# Antibody substitutions against bacterial aspartate dehydrogenase

Target sequence (residues unprefixed): MKFVEKISQKFSKHEKQYDSNCEEPVIRCSICTGEQVAGFLNLSTGKFEEVMLIRTSQDLENFQSEYGITGTIKKIY

Starting antibody Fv (heavy chain H: and light chain L:, each numbered sequentially): VH: QVQLQQSGPELVKPGASVKMSCKASGYDITRYYMGWVKQRTGQGLEWIGEILPRFGQPYYNEKFKDKATLTADKSSNTAYMQLSSLTSEDSAVYFCARRRRPGTYDLAYWGQGTTVTVSS VL: DIELTQSPASLSASVGETVTITCRASGNIYGLLAWYQQKQGKSPQLLVYKASNLADGVPSRFSGSGSGTQYSLKINSLQPEDFGSYYCQHSLSEDGITFGGGTKLEIK

Predicted structure:
Amino acid sequence: MKFVEKISQKFSKHEKQYDSNCEEPVIRCSICTGEQVAGFLNLSTGKFEEVMLIRTSQDLENFQSEYGITGTIKKIY
Amino acid sequence: QVQLQQSGPELVKPGASVKMSCKASGYDITRYYMGWVKQRTGQGLEWIGEILPRFGQPYYNEKFKDKATLTADKSSNTAYMQLSSLTSEDSAVYFCARRRRPGTYDLAYWGQGTTVTVSS
Amino acid sequence: DIELTQSPASLSASVGETVTITCRASGNIYGLLAWYQQKQGKSPQLLVYKASNLADGVPSRFSGSGSGTQYSLKINSLQPEDFGSYYCQHSLSEDGITFGGGTKLEIK
Repeated sequence: MKFVEKISQKFSKHEKQYDSNCEEPVIRCSICTGEQVAGFLNLSTGKFEEVMLIRTSQDLENFQSEYGITGTIKKIY
Repeated sequence: QVQLQQSGPELVKPGASVKMSCKASGYDITRYYMGWVKQRTGQGLEWIGEILPRFGQPYYNEKFKDKATLTADKSSNTAYMQLSSLTSEDSAVYFCARRRRPGTYDLAYWGQGTTVTVSS
Repeated sequence: DIELTQSPASLSASVGETVTITCRASGNIYGLLAWYQQKQGKSPQLLVYKASNLADGVPSRFSGSGSGTQYSLKINSLQPEDFGSYYCQHSLSEDGITFGGGTKLEIK
């Protein structure tokens, strides 16, 4: 019971997934303005799919939690 | 086709509160900030703030942080703004607006506006 | 915070004329400027984003330009439907979005 509830709570925090074989989570950064946009880079086409603005550290935490991202997110410019 | 449908006009007395709605169609409201803009008759556009409905996190223009409360209901695809302690200064048209893409700041989609009239 | 000053505040022009509206920022906004058109009693509509990109459905007689602190919206060969108010906007403020004061374009 408690183990199953713990697992369910963990997985319910990750309502969305991404395919790490096909795309990479990145933060696109503007050197001039400091603007940051979280999203996914398609590894075969190079196309960037925007997901959300990153205005605060909470936004970054939300992006990571939503998509189950546990490693360091690469910044691109 | 993205559409933002706002609730109807409100005639309210000073000191009261009003809550207006902005119902989105054609997209998932949780993916985009929903912004709110005030315009008094014959005046310019004034930024109130925005909310990201996925997380319920509002961001306010400092001028409006004690006046406006932004919320959202993901299940009805609807954003809300409540204005409290109304005065004649709050009589205006209020717009909801959505960004063109998640990572941009330009407001590409606008509701039709909700007129609030505060009178005794 | 970076303020936006539009000029002129109002402008009268005839159908067929070419007009230019300016927006000056009190600091560099790096081309991240939008223009909106608002007709009397209607919602604003996005005309230009990132200083010079026309939004979908905007006629090519509209053009935006500028960089740094100086930006312009040019309307070639005015049509009757172009009369109304125009606003510039940036989003580099700590409080979020900042609008210019507006320019009212009236028929002469």

All structures and changes in binding here come from computation, not measurement.

## Design 1: H:F55Y and H:G103W

Is binding lost with H:F55Y and H:G103W?

Result: Yes, predicted binding declines. In the starting antibody, H:F55 in CDR-H2 rests against N62 on a target helix, and H:G103 in CDR-H3 makes a backbone hydrogen bond to target E50. Both replacements add bulk, but the variant cannot be placed reliably, so the cause is unclear. The starting antibody remains the template.

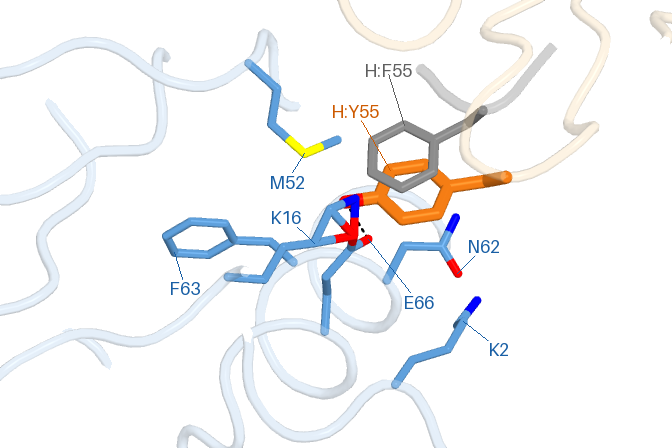
H:F55Y near target M52, N62 and E66, with the old side chain gray, the new one orange and target residues blue. Throughout, dashed lines are the polar contacts of just the one model drawn; only those that persist from model to model count as bonds in the text.

## Design 2: H:F55V, H:T104L and L:L32W

Does the H:F55V, H:T104L and L:L32W variant weaken or strengthen association with the target?

Result: It weakens the predicted association. Valine removes the ring that meets N62, while larger side chains replace H:T104 in CDR-H3, which grazes target E50, and L:L32 in CDR-L1, which grazes T33 and E35. No dependable structure emerges, and the effects cannot be separated.

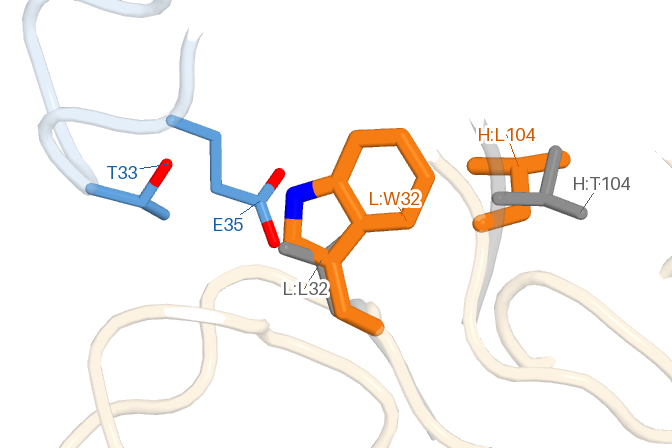
L:L32W and H:T104L overlaid on the template's pose, with target T33 and E35.

## Design 3: H:F55N

How would H:F55N change the binder's engagement with the target?

Result: It weakens predicted engagement. The new contacts are uncertain, but this substitution alone is enough to do harm. Small, polar asparagine probably cannot replace the broad surface that phenylalanine lays against the helix at N62.

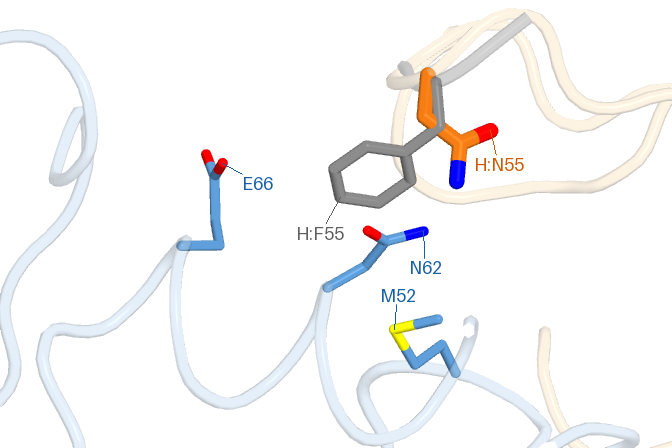
H:F55N overlaid on the template's pose, with target M52, N62 and E66.

## Design 4: L:S93V

Is binding lost with L:S93V?

Result: No, predicted binding is about the same. Serine at this CDR-L3 position has no lasting target contact, whereas valine reaches E35, and H:F55 now also meets E66. These additions bring no clear advantage, so the template is unchanged.

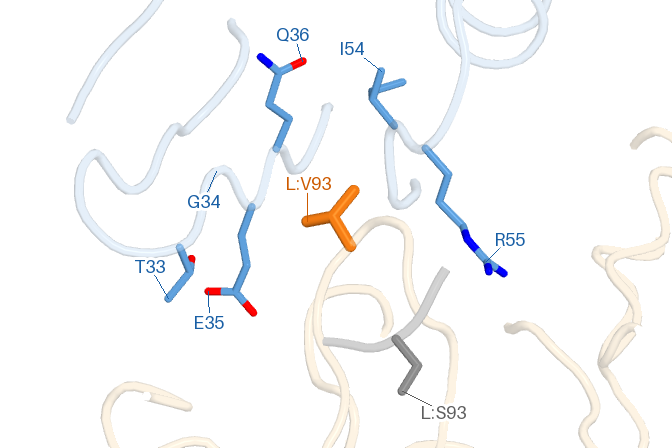
L:S93V near target E35 and R55, with the template overlaid on the new pose.

## Design 5: H:L52H, H:F55N and L:Y30L

Does the H:L52H, H:F55N and L:Y30L variant weaken or strengthen the association?

Result: It weakens the computed association. In the template, H:L52 in CDR-H2 brushes M52, H:F55 meets N62, and L:Y30 in CDR-L1 covers the target loop at C32 and T33. The variant's placement is unresolved. H:F55N is unfavorable alone, so this says little about its companions.

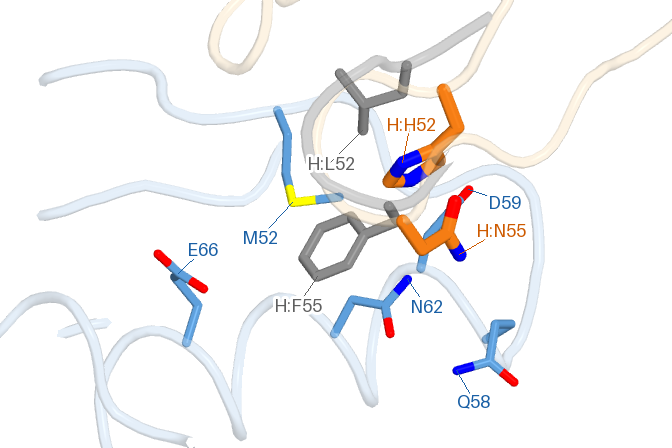
H:F55N and H:L52H overlaid on the template's pose, near target M52, D59 and N62.

## Design 6: L:S91L, L:S93V and L:E94L

How would L:S91L, L:S93V and L:E94L change engagement?

Result: They greatly strengthen predicted engagement, and this design becomes the template. L:V93 now lies against R55, although L:L91 gives up serine's faint contact with E35 and L:L94, like the glutamate before it, holds no steady contact. Elsewhere, H:F55 reaches E66, H:Y105 gains a hydrogen bond to E35, and H:Y59 leaves T56.

Since L:S93V alone is neutral, the gain appears to need at least one of its companions. A more hydrophobic, less negative CDR-L3 may sit better beside acidic E35.

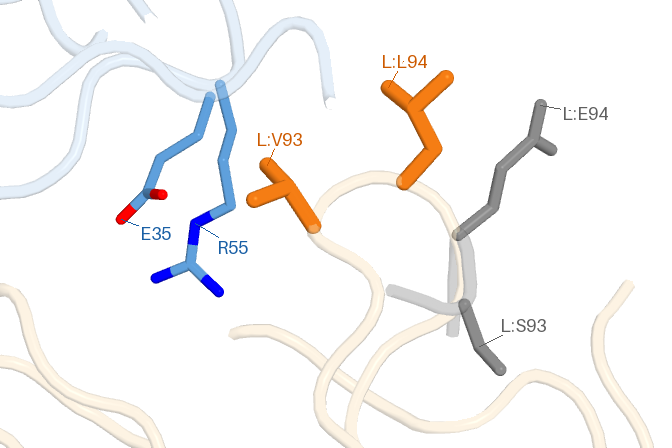
L:S93V and L:E94L near target E35 and R55, with the earlier binder overlaid on the new pose.

## Design 7: H:Y33T, H:Y59Q and L:L32D

Is binding lost with H:Y33T, H:Y59Q and L:L32D?

Result: Yes, predicted binding declines sharply. In the template, H:Y33 in CDR-H1 presses against L53 and hydrogen-bonds to its backbone, H:Y59 in CDR-H2 lies along R55 and hydrogen-bonds to D59, and L:L32 skims T33. Losing both tyrosines while adding a charge could explain the decline, but the variant has no trustworthy structure to confirm it.

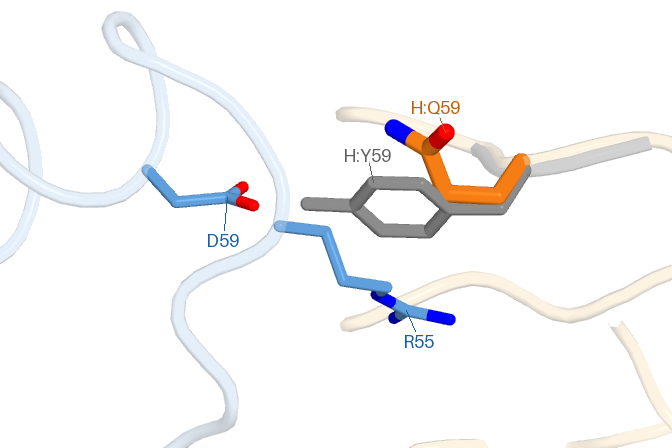
H:Y59Q overlaid on the template's pose, with target R55 and D59.

## Design 8: H:Y33W

Does the H:Y33W variant weaken or strengthen the association?

Result: It greatly weakens the predicted association. Tryptophan is still aromatic, but it is larger and lacks tyrosine's hydroxyl. It probably cannot reproduce the fit and hydrogen bond at L53, though its actual contacts remain uncertain.

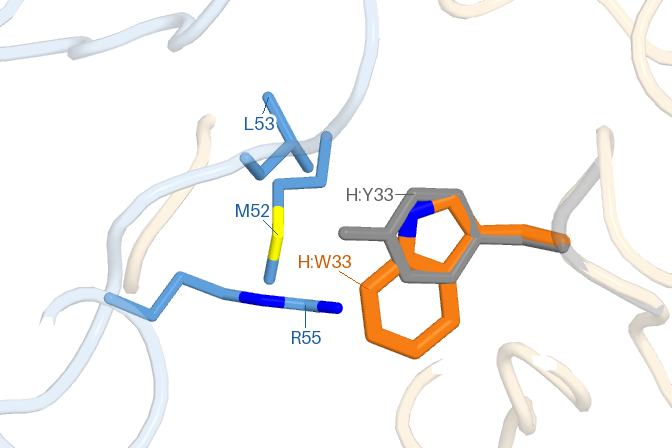
H:Y33W overlaid on the template's pose, with target M52, L53 and R55.

## Design 9: H:T104G

How would H:T104G change engagement?

Result: It strengthens predicted engagement and joins the template. Threonine and glycine both only graze target E50, so direct contact does not explain the gain. Nearby, H:P102 gains contact with V51, while H:R101 approaches the like-charged R28. Glycine's backbone freedom may let CDR-H3 settle more comfortably against the target strand.

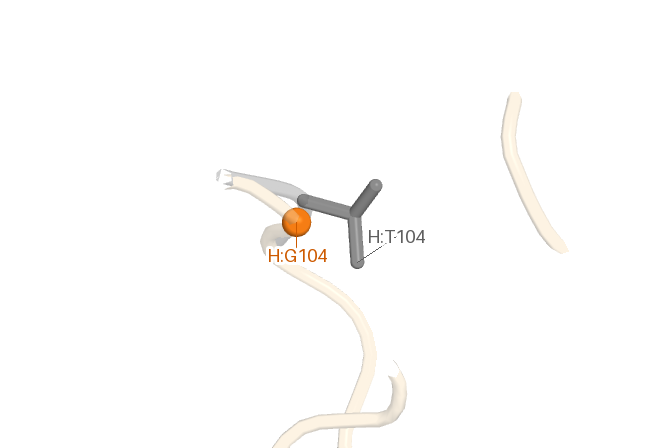
H:T104G, with no target residue close enough to be drawn.

## Design 10: H:F55L, H:G103N and L:V93I

Is binding lost with H:F55L, H:G103N and L:V93I?

Result: Yes, computed binding falls steeply. In the template, H:F55 spans M52, N62 and E66, H:G103 bonds to target E50, and L:V93 touches E35. Leucine lacks the flat ring, and asparagine and isoleucine add bulk. Any of these could contribute, and the new contacts cannot be established.

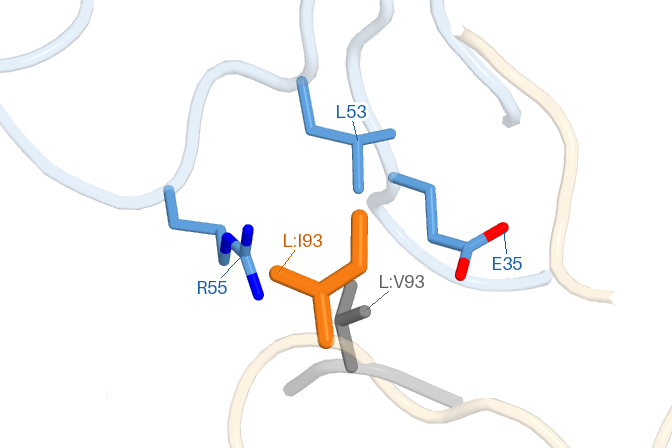
L:V93I overlaid on the template's pose, with target E35, L53 and R55.

## Design 11: H:L52P

Does the H:L52P variant weaken or strengthen the association?

Result: It severely weakens the modelled association. Leucine makes a hydrophobic contact with M52. Proline has less reach and constrains the backbone, so it may both lose that contact and distort CDR-H2, although no reliable placement shows this.

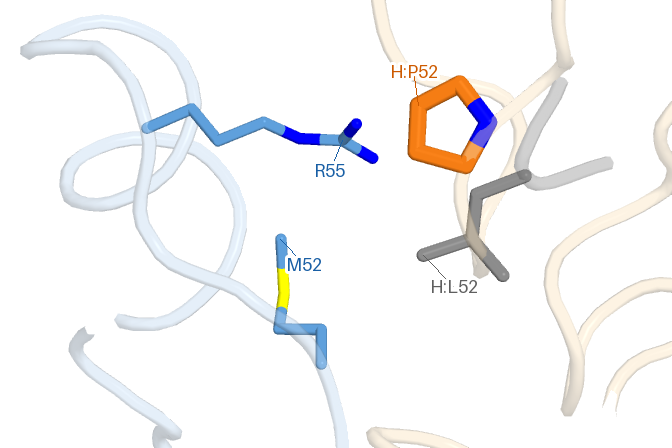
H:L52P overlaid on the template's pose, with target M52 and R55.

## Design 12: H:R54I, H:F55I and H:G103N

How would H:R54I, H:F55I and H:G103N change engagement?

Result: They greatly weaken predicted engagement. Isoleucines in CDR-H2 can supply neither the salt bridge from H:R54 to E66 nor the aromatic face of H:F55. Asparagine may also disturb the backbone bond to target E50. The complex is too uncertain to show which matters most.

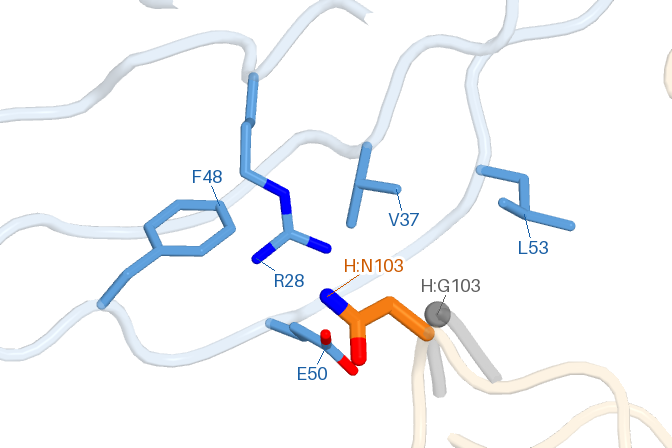
H:G103N overlaid on the template's pose, near target R28, V37 and E50.

## Design 13: H:P102K

Is binding lost with H:P102K?

Result: Yes, predicted binding drops sharply. Lysine keeps proline's contacts with target E50 and V51, while L:V93 loses touch with E35. That hardly explains so large a decline. Proline's rigid ring may hold CDR-H3 in a shape that flexible lysine cannot maintain.

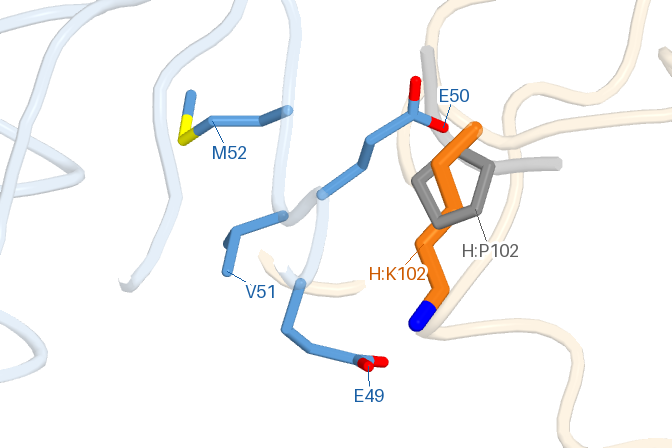
H:P102K with target E49, E50, V51 and M52.

## Design 14: H:L52F and H:Y105G

Does the H:L52F and H:Y105G variant weaken or strengthen the association?

Result: It strengthens the predicted association and becomes the template. H:F52 keeps the contact with M52, and aromatic rings often pair well with methionine. In CDR-H3, H:G105 gives up tyrosine's contact and hydrogen bond with E35. A better fit at M52 or a freer loop may outweigh that loss, but neither substitution is tested alone.

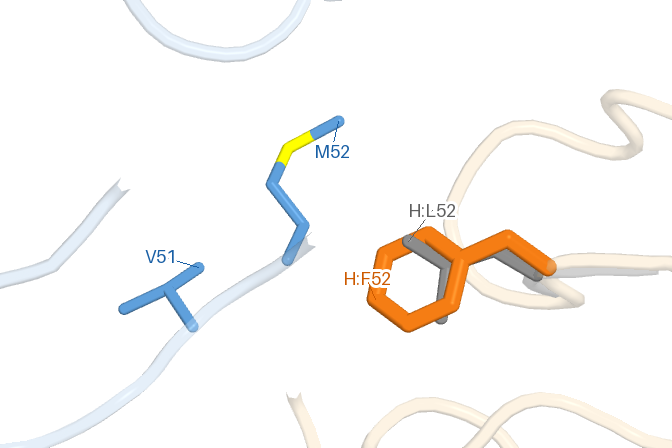
H:L52F with target V51 and M52.

## Design 15: H:Y33F, L:Y30W and L:L32Y

How would H:Y33F, L:Y30W and L:L32Y change engagement?

Result: They greatly weaken predicted engagement, despite new contacts. L:W30 still covers C32 and T33 and adds a hydrogen bond to the C32 backbone, L:Y32 settles against T33, and L:V93 reaches L53. H:F33 touches L53 and R55 but loses the hydrogen bond to the L53 backbone, and L:L94 loses a contact it has with E35 in the template. The missing H:Y33 hydroxyl is a plausible cause, consistent with the threonine and tryptophan variants, but it is not isolated here.

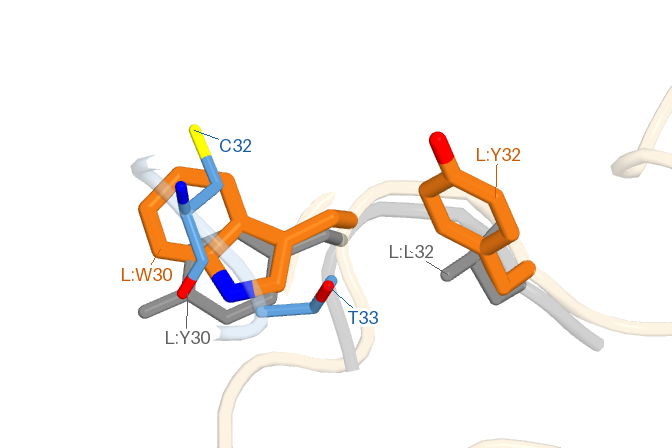
L:Y30W and L:L32Y with target C32 and T33.

## The final design and what the target wants

Design 14 is the best overall, with predicted binding far better than at the start. It carries H:L52F, H:T104G, H:Y105G, L:S91L, L:S93V and L:E94L.

Final sequence: VH: QVQLQQSGPELVKPGASVKMSCKASGYDITRYYMGWVKQRTGQGLEWIGEIFPRFGQPYYNEKFKDKATLTADKSSNTAYMQLSSLTSEDSAVYFCARRRRPGGGDLAYWGQGTTVTVSS VL: DIELTQSPASLSASVGETVTITCRASGNIYGLLAWYQQKQGKSPQLLVYKASNLADGVPSRFSGSGSGTQYSLKINSLQPEDFGSYYCQHLLVLDGITFGGGTKLEIK

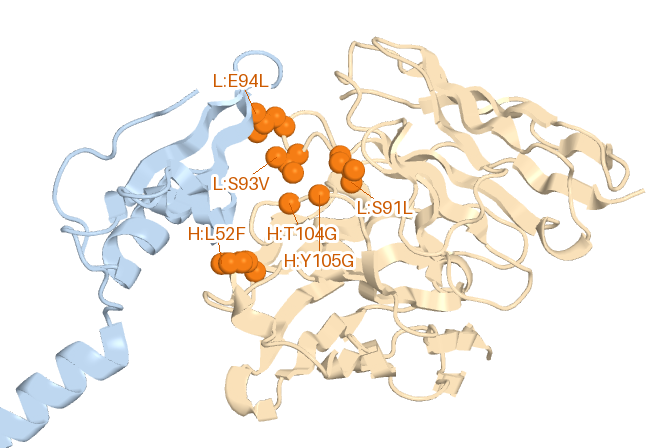
The final complex, with the target pale blue, the binder pale orange and side chains that differ from the start as orange spheres.

The predictions favor an aromatic heavy-chain surface: H:Y33 bonding to the L53 backbone, H:F52 against M52, H:F55 across M52, N62 and E66, and H:Y59 at R55 and D59. Salt bridges join H:E50 to target R55, H:R54 to target E66, and H:R101 to target E50, though none is tested separately.

In CDR-H3, they favor proline followed by glycines, with H:P102 against target E50 and V51 and H:G103 bonding through its backbone. In the light chain, they favor a hydrophobic CDR-L3, with L:L92, L:V93 and L:L94 along T33 to E35, while L:Y30 covers C32 and T33.

They argue against replacing H:Y33, H:F55 or H:P102, and against H:L52P. Side chains at H:G103 are also suspect, though tried only in combination. Extra contacts alone do not ensure better predicted binding.